Redesigning a Helical Minibinder Against a DUF1311 Domain Protein

A tryptophan, broad, flat and aromatic, is the most distinctive feature of the site studied here. It belongs to a DUF1311 domain-containing protein from Acinetobacter Taxon 24, and the binder is a 63-residue helical minibinder. All structures and binding outcomes below are computed predictions, not laboratory measurements.

Target sequence: MKRTIQFSILCCLGLAVNSWAMGYSKDYEPCMKSAQSQIKEISACQKHESKVQNKRVKQNYKKKLSNTPSSEKQLVKQIQQDWLKQRDQVCGFEKNKFEQKNTTYTGCFLQLTMARADMLEYGLK
Starting binder sequence: QSLKEKFEKFFKRFLELLVAEGYLTKEEAQEALDEFRREVGSDKSPSEAYFAQMVRLLRKIAQ

Predicted structure:
């Protein structure tokens, strides 16, 4: 039996020093607690949070472009497209290779989308 | 081909994008790749190693 998908971030469980900004919206943890180990409910939480994180990606990307000199904008656009392609390639591979494909795919998509939103946010500072 | 090889290619591409955006030097990317290779097959699957190393690097970038 594989461990819960939450374990990678929440494994410490201690009161975290909150100096680090990678984070789910405040709705994610209550959603996952309510879902417990029900695969369809976990996938729904991940899909909902992915929409939130996609919005963060779009907002942060627009800010990055507006702060980027015109001569460098095409490189920033190409890197963004490459990130989205990489996410889809990794998560598409996960979907096809693992038995719990819905939560594997939706979990992968959420993690890589949130990672990109966080990267863009850090690059604005 | 193998699961290990596929996730190593994915991780190399992830590192290439971080270097291209200036989050890592080429030397830091090589260190991360070496660490990924050591971690794969110890007590983590290739996909687990990929996500664990991604989180570690993002935390480093955040500081």
């Amino acid at each position: 039996m594989k461990r819960t998908i939450q374990f990678s971030i929440l494994c410490c469980l201690g009161l975290a020093v909150n100096s680090w900004a990678m984070g789910y919206s405040k709705d994610y943890e209550p959603c996952m607690k309510s879902a417990q180990s029900q695969i369809k409910e976990i996938s729904a939480c991940q899909k909902h949070e992915s929409k939130v994180q996609n919005k963060r990606v779009k907002q942060n990307y627009k800010k990055k472009l507006s702060n980027t000199p015109s001569s460098e904008k095409q490189l920033v656009k190409q890197i963004q497209q490459d990130w989205l392609k990489q996410r889809d390639q990794v998560c598409g591979f996960e979907k096809n290779k693992f038995e719990q494909k819905n939560t594997t795919y939706t979990g992968c998509f959420l993690q890589l989308t949130m990672a990109r939103a966080d990267m863009l946010e850090y690059g604005l500072k | 081909q193998s699961l290990k090889e596929k996730f190593e290619k994915f991780f190399k591409r992830f590192l290439e994008l971080l270097v291209a955006e200036g989050y890592l030097t080429k030397e830091e990317a090589q260190e991360a790749l070496d660490e990924f290779r050591r971690e794969v097959g110890s007590d983590k699957s290739p996909s687990e190693a990929y996500f664990a190393q991604m989180v570690r690097l993002l935390r480093k970038i955040a500081q």

The tryptophan is target Trp83. Around it the target offers an acid, Asp82, two basic residues, Lys64 and Arg116, and an apolar stretch that includes Val90, Leu112, Ala115 and Met119. The binder meets this surface mainly with helices 1 and 3. Each variant below changes the best design so far, called the current lead; the starting binder is the first.

1. Against the target, the variant with leucine 17 to methionine, glutamate 21 to aspartate and phenylalanine 51 to leucine is predicted to perform far worse than the current lead, which stands. In the lead, binder Leu17 lies against target Asp82 and Trp83, Glu21 forms salt bridges with Lys64 and Arg116, and Phe51 covers Cys108, Gln111 and Leu112. The variant yields no reliable pose. Aspartate keeps the charge but is shorter, which may strain those salt bridges; the three replacements cannot be separated.

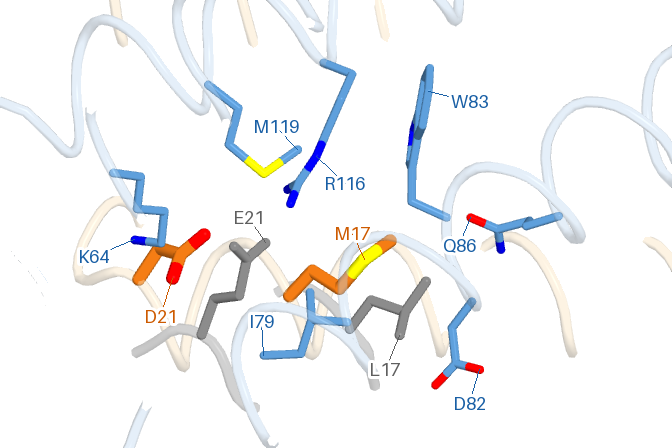
Binder replacements glutamate 21 to aspartate and leucine 17 to methionine near target Lys64, Asp82, Trp83 and Arg116, with the old side chains gray, the new ones orange and the target's residues blue. These views use one predicted model apiece and draw its polar contacts as dashes; a bond that most other predictions lack is treated as absent in the text.

2. The predicted affinity of the variant with phenylalanine 10 to leucine and arginine 59 to tyrosine falls sharply, so neither replacement is kept. Yet binder Leu10 retains the contacts of Phe10: a backbone hydrogen bond to target Gln86 and packing against Gln89, Val90 and Phe93. Residue 59 has no substantial contact before or after. The pose shifts, and binder Phe51 loses Gln111 while Met54 loses Ala115. These changes do not clearly explain so large a drop.

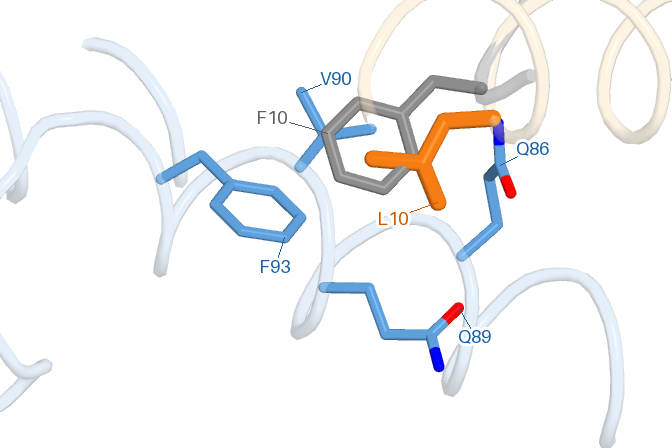
Binder phenylalanine 10 to leucine beside target Gln86, Gln89, Val90 and Phe93.

3. If the binder is given phenylalanine 10 to valine and phenylalanine 51 to asparagine, it will likely bind the target much worse; the lead is unchanged. Phe10 and Phe51 both rest on largely apolar target surface, around Val90 and Phe93 for the first and Cys108 and Leu112 for the second. No dependable pose emerges to show what replaces those contacts. A plausible reason is that asparagine is too polar for its apolar neighbors, though valine's share is unknown.

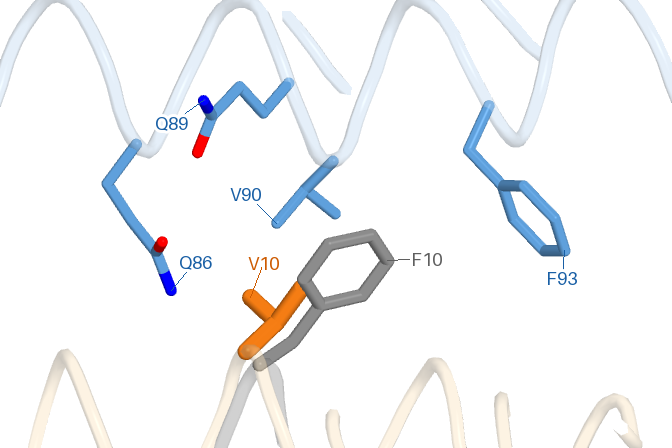
Binder phenylalanine 10 to valine, laid onto the earlier design's pose, with target Gln86, Gln89, Val90 and Phe93.

4. When leucine 17 to asparagine, tyrosine 23 to phenylalanine and glutamate 48 to alanine are applied, contact with the target should weaken greatly, and the lead stays as it is. Binder Asn17 gains a hydrogen bond to target Asp82 and touches Ile79, but gives up Trp83. Phe23 still covers Met119 and Gly123 but, lacking a hydroxyl, loses the hydrogen bond to the Met119 backbone. Position 48 makes no steady contact either way. The pose also shifts, costing binder Phe14 its place on Trp83. Losing apolar cover there may contribute.

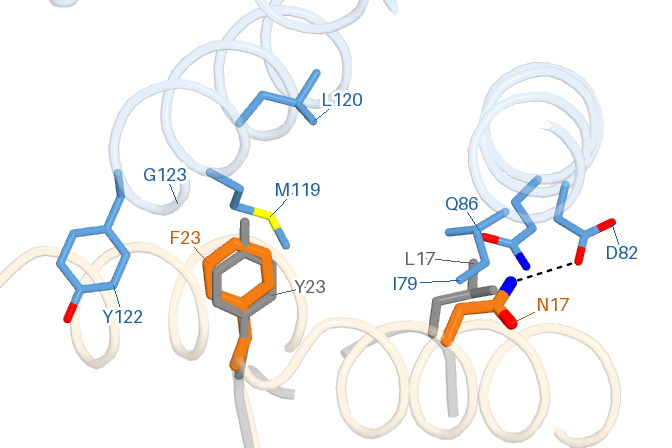
Binder tyrosine 23 to phenylalanine and leucine 17 to asparagine near target Ile79, Asp82, Met119 and Gly123.

5. The variant with phenylalanine 10 to leucine, arginine 13 to isoleucine and phenylalanine 51 to glycine is likely to bind the target far less avidly than the current lead, which is retained. Binder Arg13 pairs with target Asp82 in a salt bridge, and Phe51 fills the area by Cys108 and Leu112. Isoleucine has no charge to offer and glycine has no side chain, so both interactions are probably lost, but the absence of a trustworthy pose leaves this as inference.

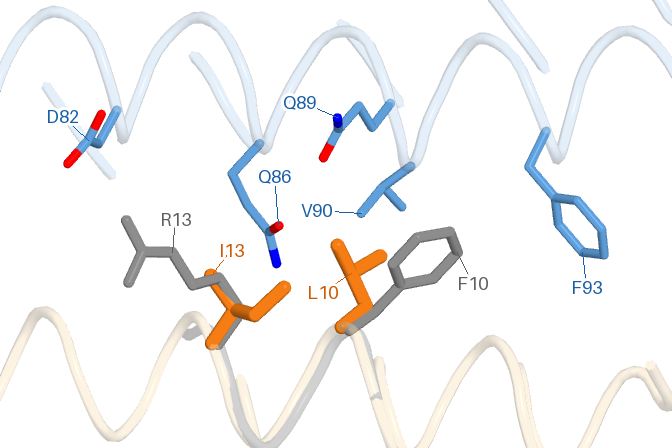
Binder phenylalanine 10 to leucine and arginine 13 to isoleucine, laid onto the earlier design's pose, with target Asp82, Gln86, Val90 and Phe93.

6. Against the target, the variant with phenylalanine 14 to tyrosine and leucine 17 to tryptophan is predicted to perform far worse than the current lead, and is set aside. Both original binder residues press on target Trp83, and Leu17 also meets Asp82. The new side chains are larger, so crowding is a reasonable suspicion. The model gives no firm pose with which to test it.

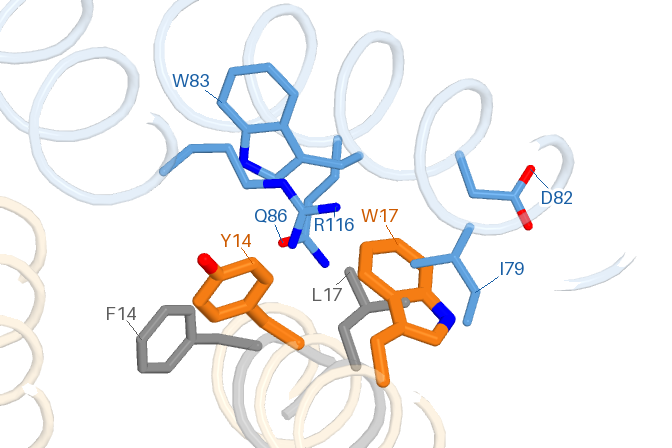
Binder leucine 17 to tryptophan and phenylalanine 14 to tyrosine near target Asp82, Trp83, Gln86 and Arg116.

7. The predicted affinity of the variant with phenylalanine 14 to alanine and alanine 62 to lysine increases, and both replacements carry forward in a new current lead. Binder Ala14 still touches target Trp83, and Lys62 still lies on Tyr122. Nearby, binder Met54 moves from Leu112 and Ala115 onto Trp83, while Tyr50 gains a hydrogen bond to Gln86. The smaller alanine may leave room for Met54 on the tryptophan, but the pair was tried together, so neither replacement earns the credit alone.

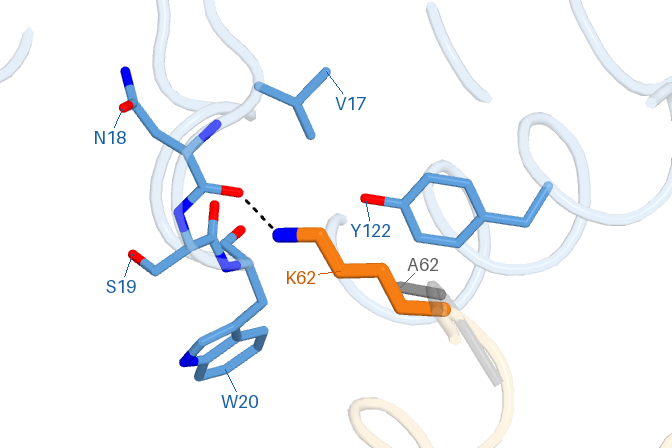
Binder alanine 62 to lysine near target Trp20 and Tyr122.

8. If the binder is given phenylalanine 7 to asparagine and lysine 62 to tyrosine, it will likely bind the target much worse; the lead keeps Phe7 and Lys62. Binder Asn7 loses the contacts Phe7 had with target Phe93 and Glu94. Tyr62 stays on Tyr122 and adds a hydrogen bond to the Asp118 backbone, yet the pose shifts and the bond from binder Tyr50 to Gln86 disappears. Small, polar asparagine is probably a poor partner for aromatic Phe93.

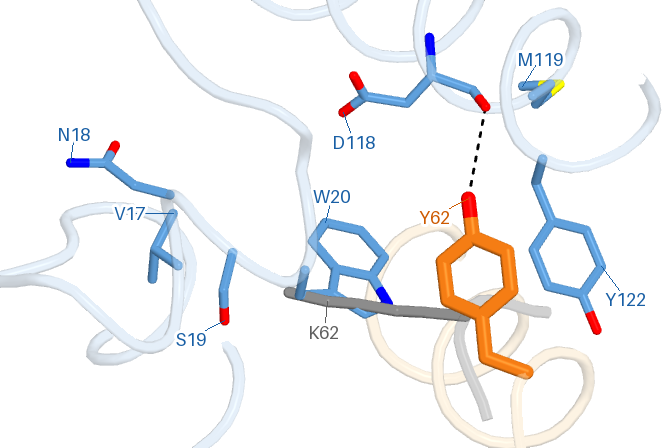
Binder lysine 62 to tyrosine near target Trp20, Asp118, Met119 and Tyr122.

9. When phenylalanine 7 to glutamate, alanine 14 to leucine and leucine 58 to isoleucine are applied, contact with the target should weaken greatly, and none is adopted. In the lead, binder Phe7 meets target Phe93 and Glu94, Ala14 meets Trp83, and Leu58 sits on Ala115 and Met119. Glutamate would put a second negative charge near Glu94, a possible source of repulsion. With no settled pose, the other two effects stay unresolved.

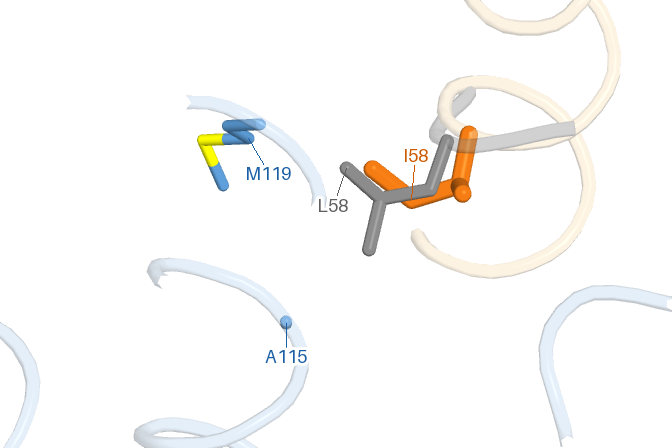
Binder leucine 58 to isoleucine, laid onto the earlier design's pose, with target Ala115 and Met119.

10. The variant with phenylalanine 11 to asparagine, alanine 14 to tyrosine and phenylalanine 51 to tyrosine is likely to bind the target far less avidly than the current lead, which remains. Here the binder moves. Tyr51 leaves target Cys108 and Leu112 for Met22 and Met114, and binder Phe7 takes up contact with Cys108 and Leu112. Tyr14 touches Trp83 and Arg116, while Phe93 loses binder Leu3, Lys6 and Phe7. Tyrosine's added polarity may suit the apolar area poorly, but the cause cannot be isolated.

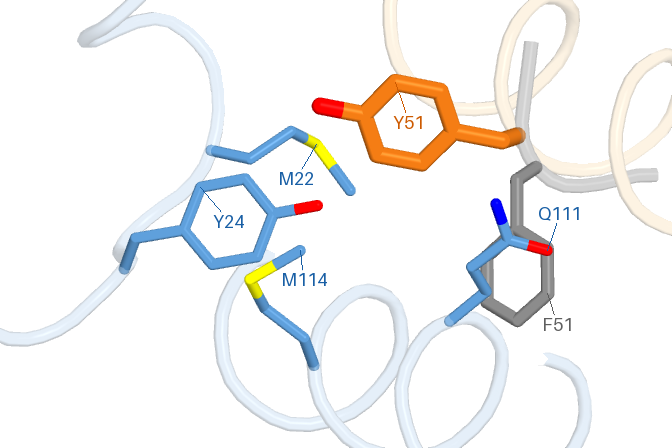
Binder phenylalanine 51 to tyrosine near target Met22, Tyr24, Gln111 and Met114, with the old binder laid onto the new pose.

11. Against the target, the variant with lysine 6 to leucine, glutamate 21 to arginine and lysine 62 to proline is predicted to perform far worse than the current lead, so all three original residues stay. Binder Glu21 balances target Lys64 and Arg116; arginine would instead set like charges together, a likely source of repulsion. Lys6 and Lys62 had rested on Phe93 and Tyr122, but no credible pose shows their replacements.

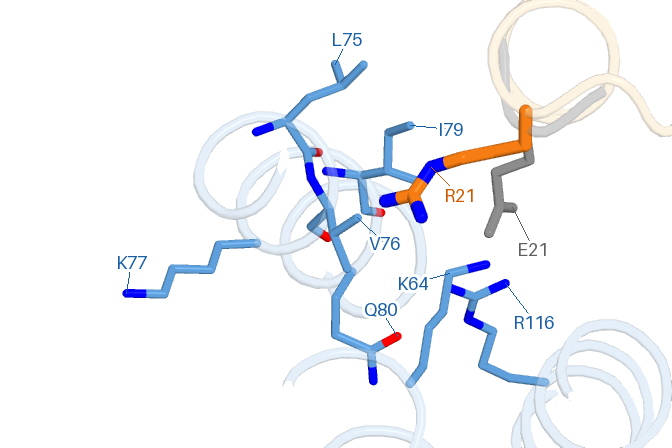
Binder glutamate 21 to arginine, laid onto the earlier design's pose, with target Lys64, Ile79 and Arg116.

12. The predicted affinity of the variant with lysine 6 to glutamine, leucine 18 to arginine and leucine 58 to asparagine drops steeply, and the lead is untouched. Binder Leu18 lies on target Trp83, and Leu58 on Ala115 and Met119. Both replacements there bring polarity to apolar contacts, which probably costs binding in the model. The pose is too uncertain to apportion the loss.

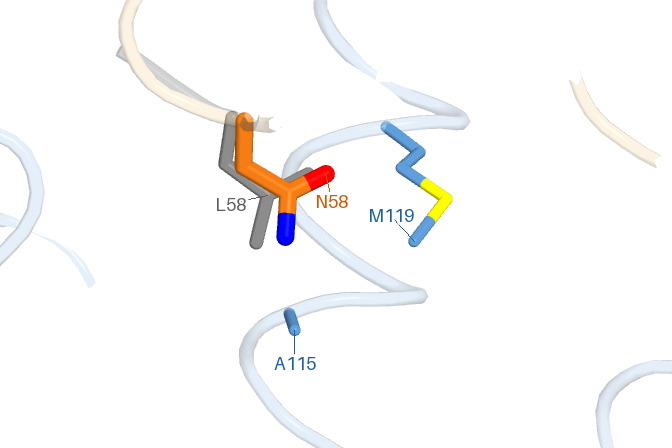
Binder leucine 58 to asparagine, laid onto the earlier design's pose, with target Ala115 and Met119.

13. If the binder is given phenylalanine 7 to alanine, arginine 13 to serine and lysine 62 to alanine, it will likely bind the target much worse, and the lead holds. The last replacement restores the starting residue at 62. Uncharged serine cannot maintain the salt bridge to target Asp82, and alanine offers Phe93 less surface than Phe7 did. Either could matter, but no clear pose emerges.

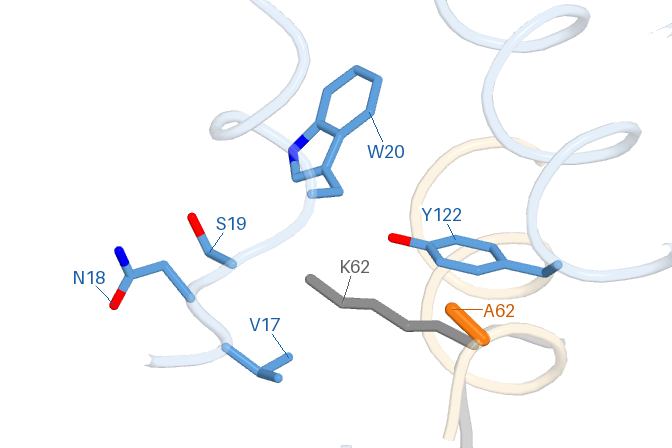
Binder lysine 62 to alanine, laid onto the earlier design's pose, with target Trp20 and Tyr122.

14. When arginine 13 to tyrosine, alanine 14 to isoleucine and glutamate 21 to leucine are applied, contact with the target should weaken greatly, and the lead does not change. Two charged binder residues vanish at once: Arg13, paired with target Asp82, and Glu21, paired with Lys64 and Arg116. Leaving those target charges unpaired is a probable penalty. The contribution of isoleucine 14 is hidden, since the modelled pose is unreliable.

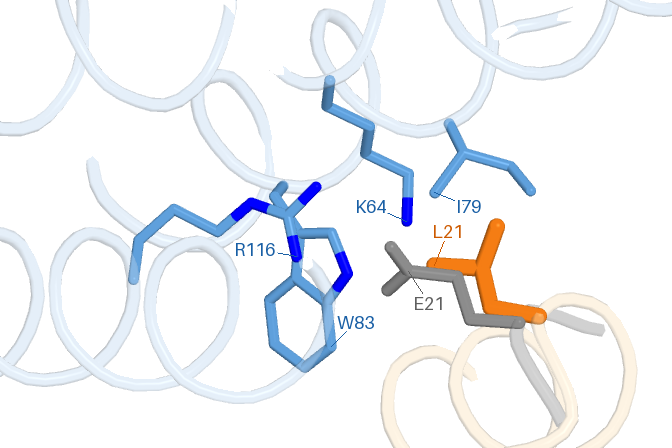
Binder glutamate 21 to leucine, laid onto the earlier design's pose, with target Lys64, Ile79, Trp83 and Arg116.

15. The variant with leucine 3 to asparagine, phenylalanine 10 to leucine and arginine 59 to glutamate is likely to bind the target more avidly than the current lead, and all three replacements carry forward. Binder Leu10 keeps its backbone hydrogen bond to target Gln86 and its contacts with Gln89 and Val90, but leaves Phe93, as do residues 3, 6 and 7. Elsewhere, binder Phe51 reaches Val90 and Lys62 forms a salt bridge with Asp118. Residue 59 touches nothing steadily. The added salt bridge may help, though the contacts do not show which replacement matters.

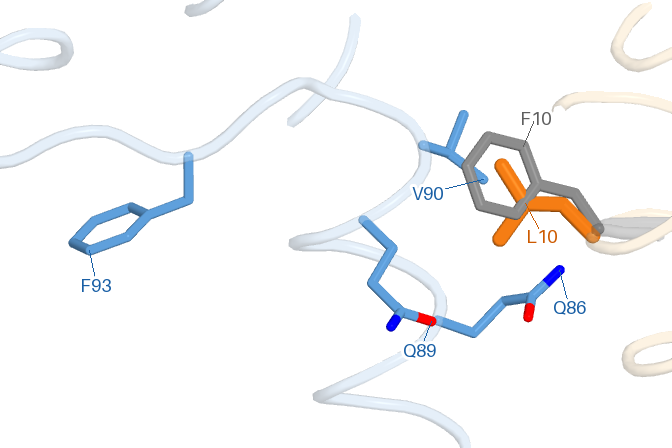
Binder phenylalanine 10 to leucine near target Gln86, Gln89, Val90 and Phe93.

16. Against the target, the variant with phenylalanine 11 to asparagine, glutamate 21 to isoleucine and phenylalanine 51 to tryptophan is predicted to perform far worse than the current lead, which is kept. Isoleucine cannot form the salt bridges of binder Glu21 with target Lys64 and Arg116, a likely loss. Tryptophan is bulkier than the Phe51 that sits among Val90, Cys108 and Leu112, but without a solid pose its fit is unknown.

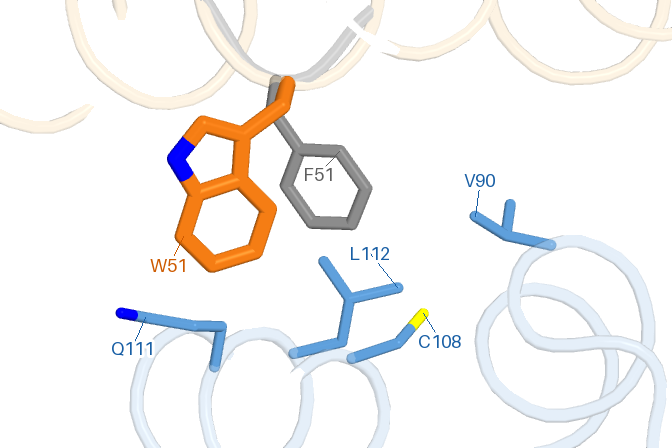
Binder phenylalanine 51 to tryptophan, laid onto the earlier design's pose, with target Val90, Cys108, Gln111 and Leu112.

The best design overall is therefore the variant from paragraph 15, predicted to bind far better than the starting binder. It carries Asn3, Leu10, Ala14, Lys62 and Glu59.

Final binder sequence: QSNKEKFEKLFKRALELLVAEGYLTKEEAQEALDEFRREVGSDKSPSEAYFAQMVRLLEKIKQ

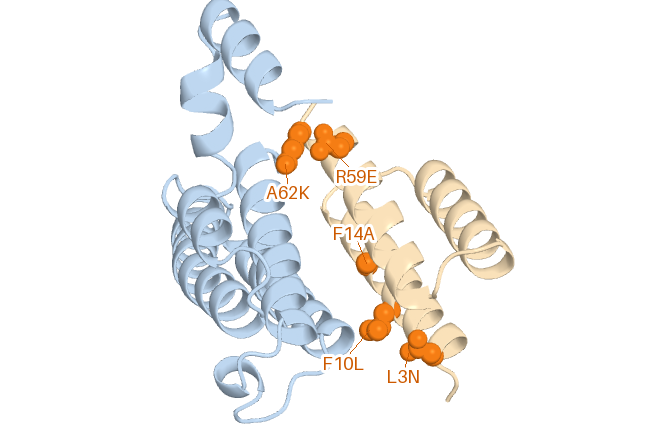
The whole final complex, with the target pale blue, the binder pale orange and the side chains that differ from the start shown as orange spheres.

What this target wants from a binder, as far as the predictions show, is an apolar face framed by well-placed charges. Around target Trp83, they favor leucine at binder positions 17 and 18 and small alanine at 14; every larger residue tried at 14 after alanine arrived accompanied a large loss. Phenylalanine at 51 suits the area of Val90, Cys108 and Leu112, and leucine at 58 suits Ala115 and Met119.

The charges should complement the target: glutamate at 21 for Lys64 and Arg116, arginine at 13 for Asp82, and lysine at 62, near Asp118 and Tyr122. Tyrosine at 23 adds a hydrogen bond to the Met119 backbone. No replacement tried at 13, 17, 21, 51 or 58 was kept, but all came in combination, so each position's importance is suggested, not proven.

Position 10 teaches caution: leucine appears in two variants predicted to be far worse and in the best one, so its value may depend on its companions. Contact with target Phe93 also seems dispensable, since the final design largely gives it up. The predictions favor avoiding polar residues on the apolar face, like charges beside Lys64 and Arg116, and added bulk at 14.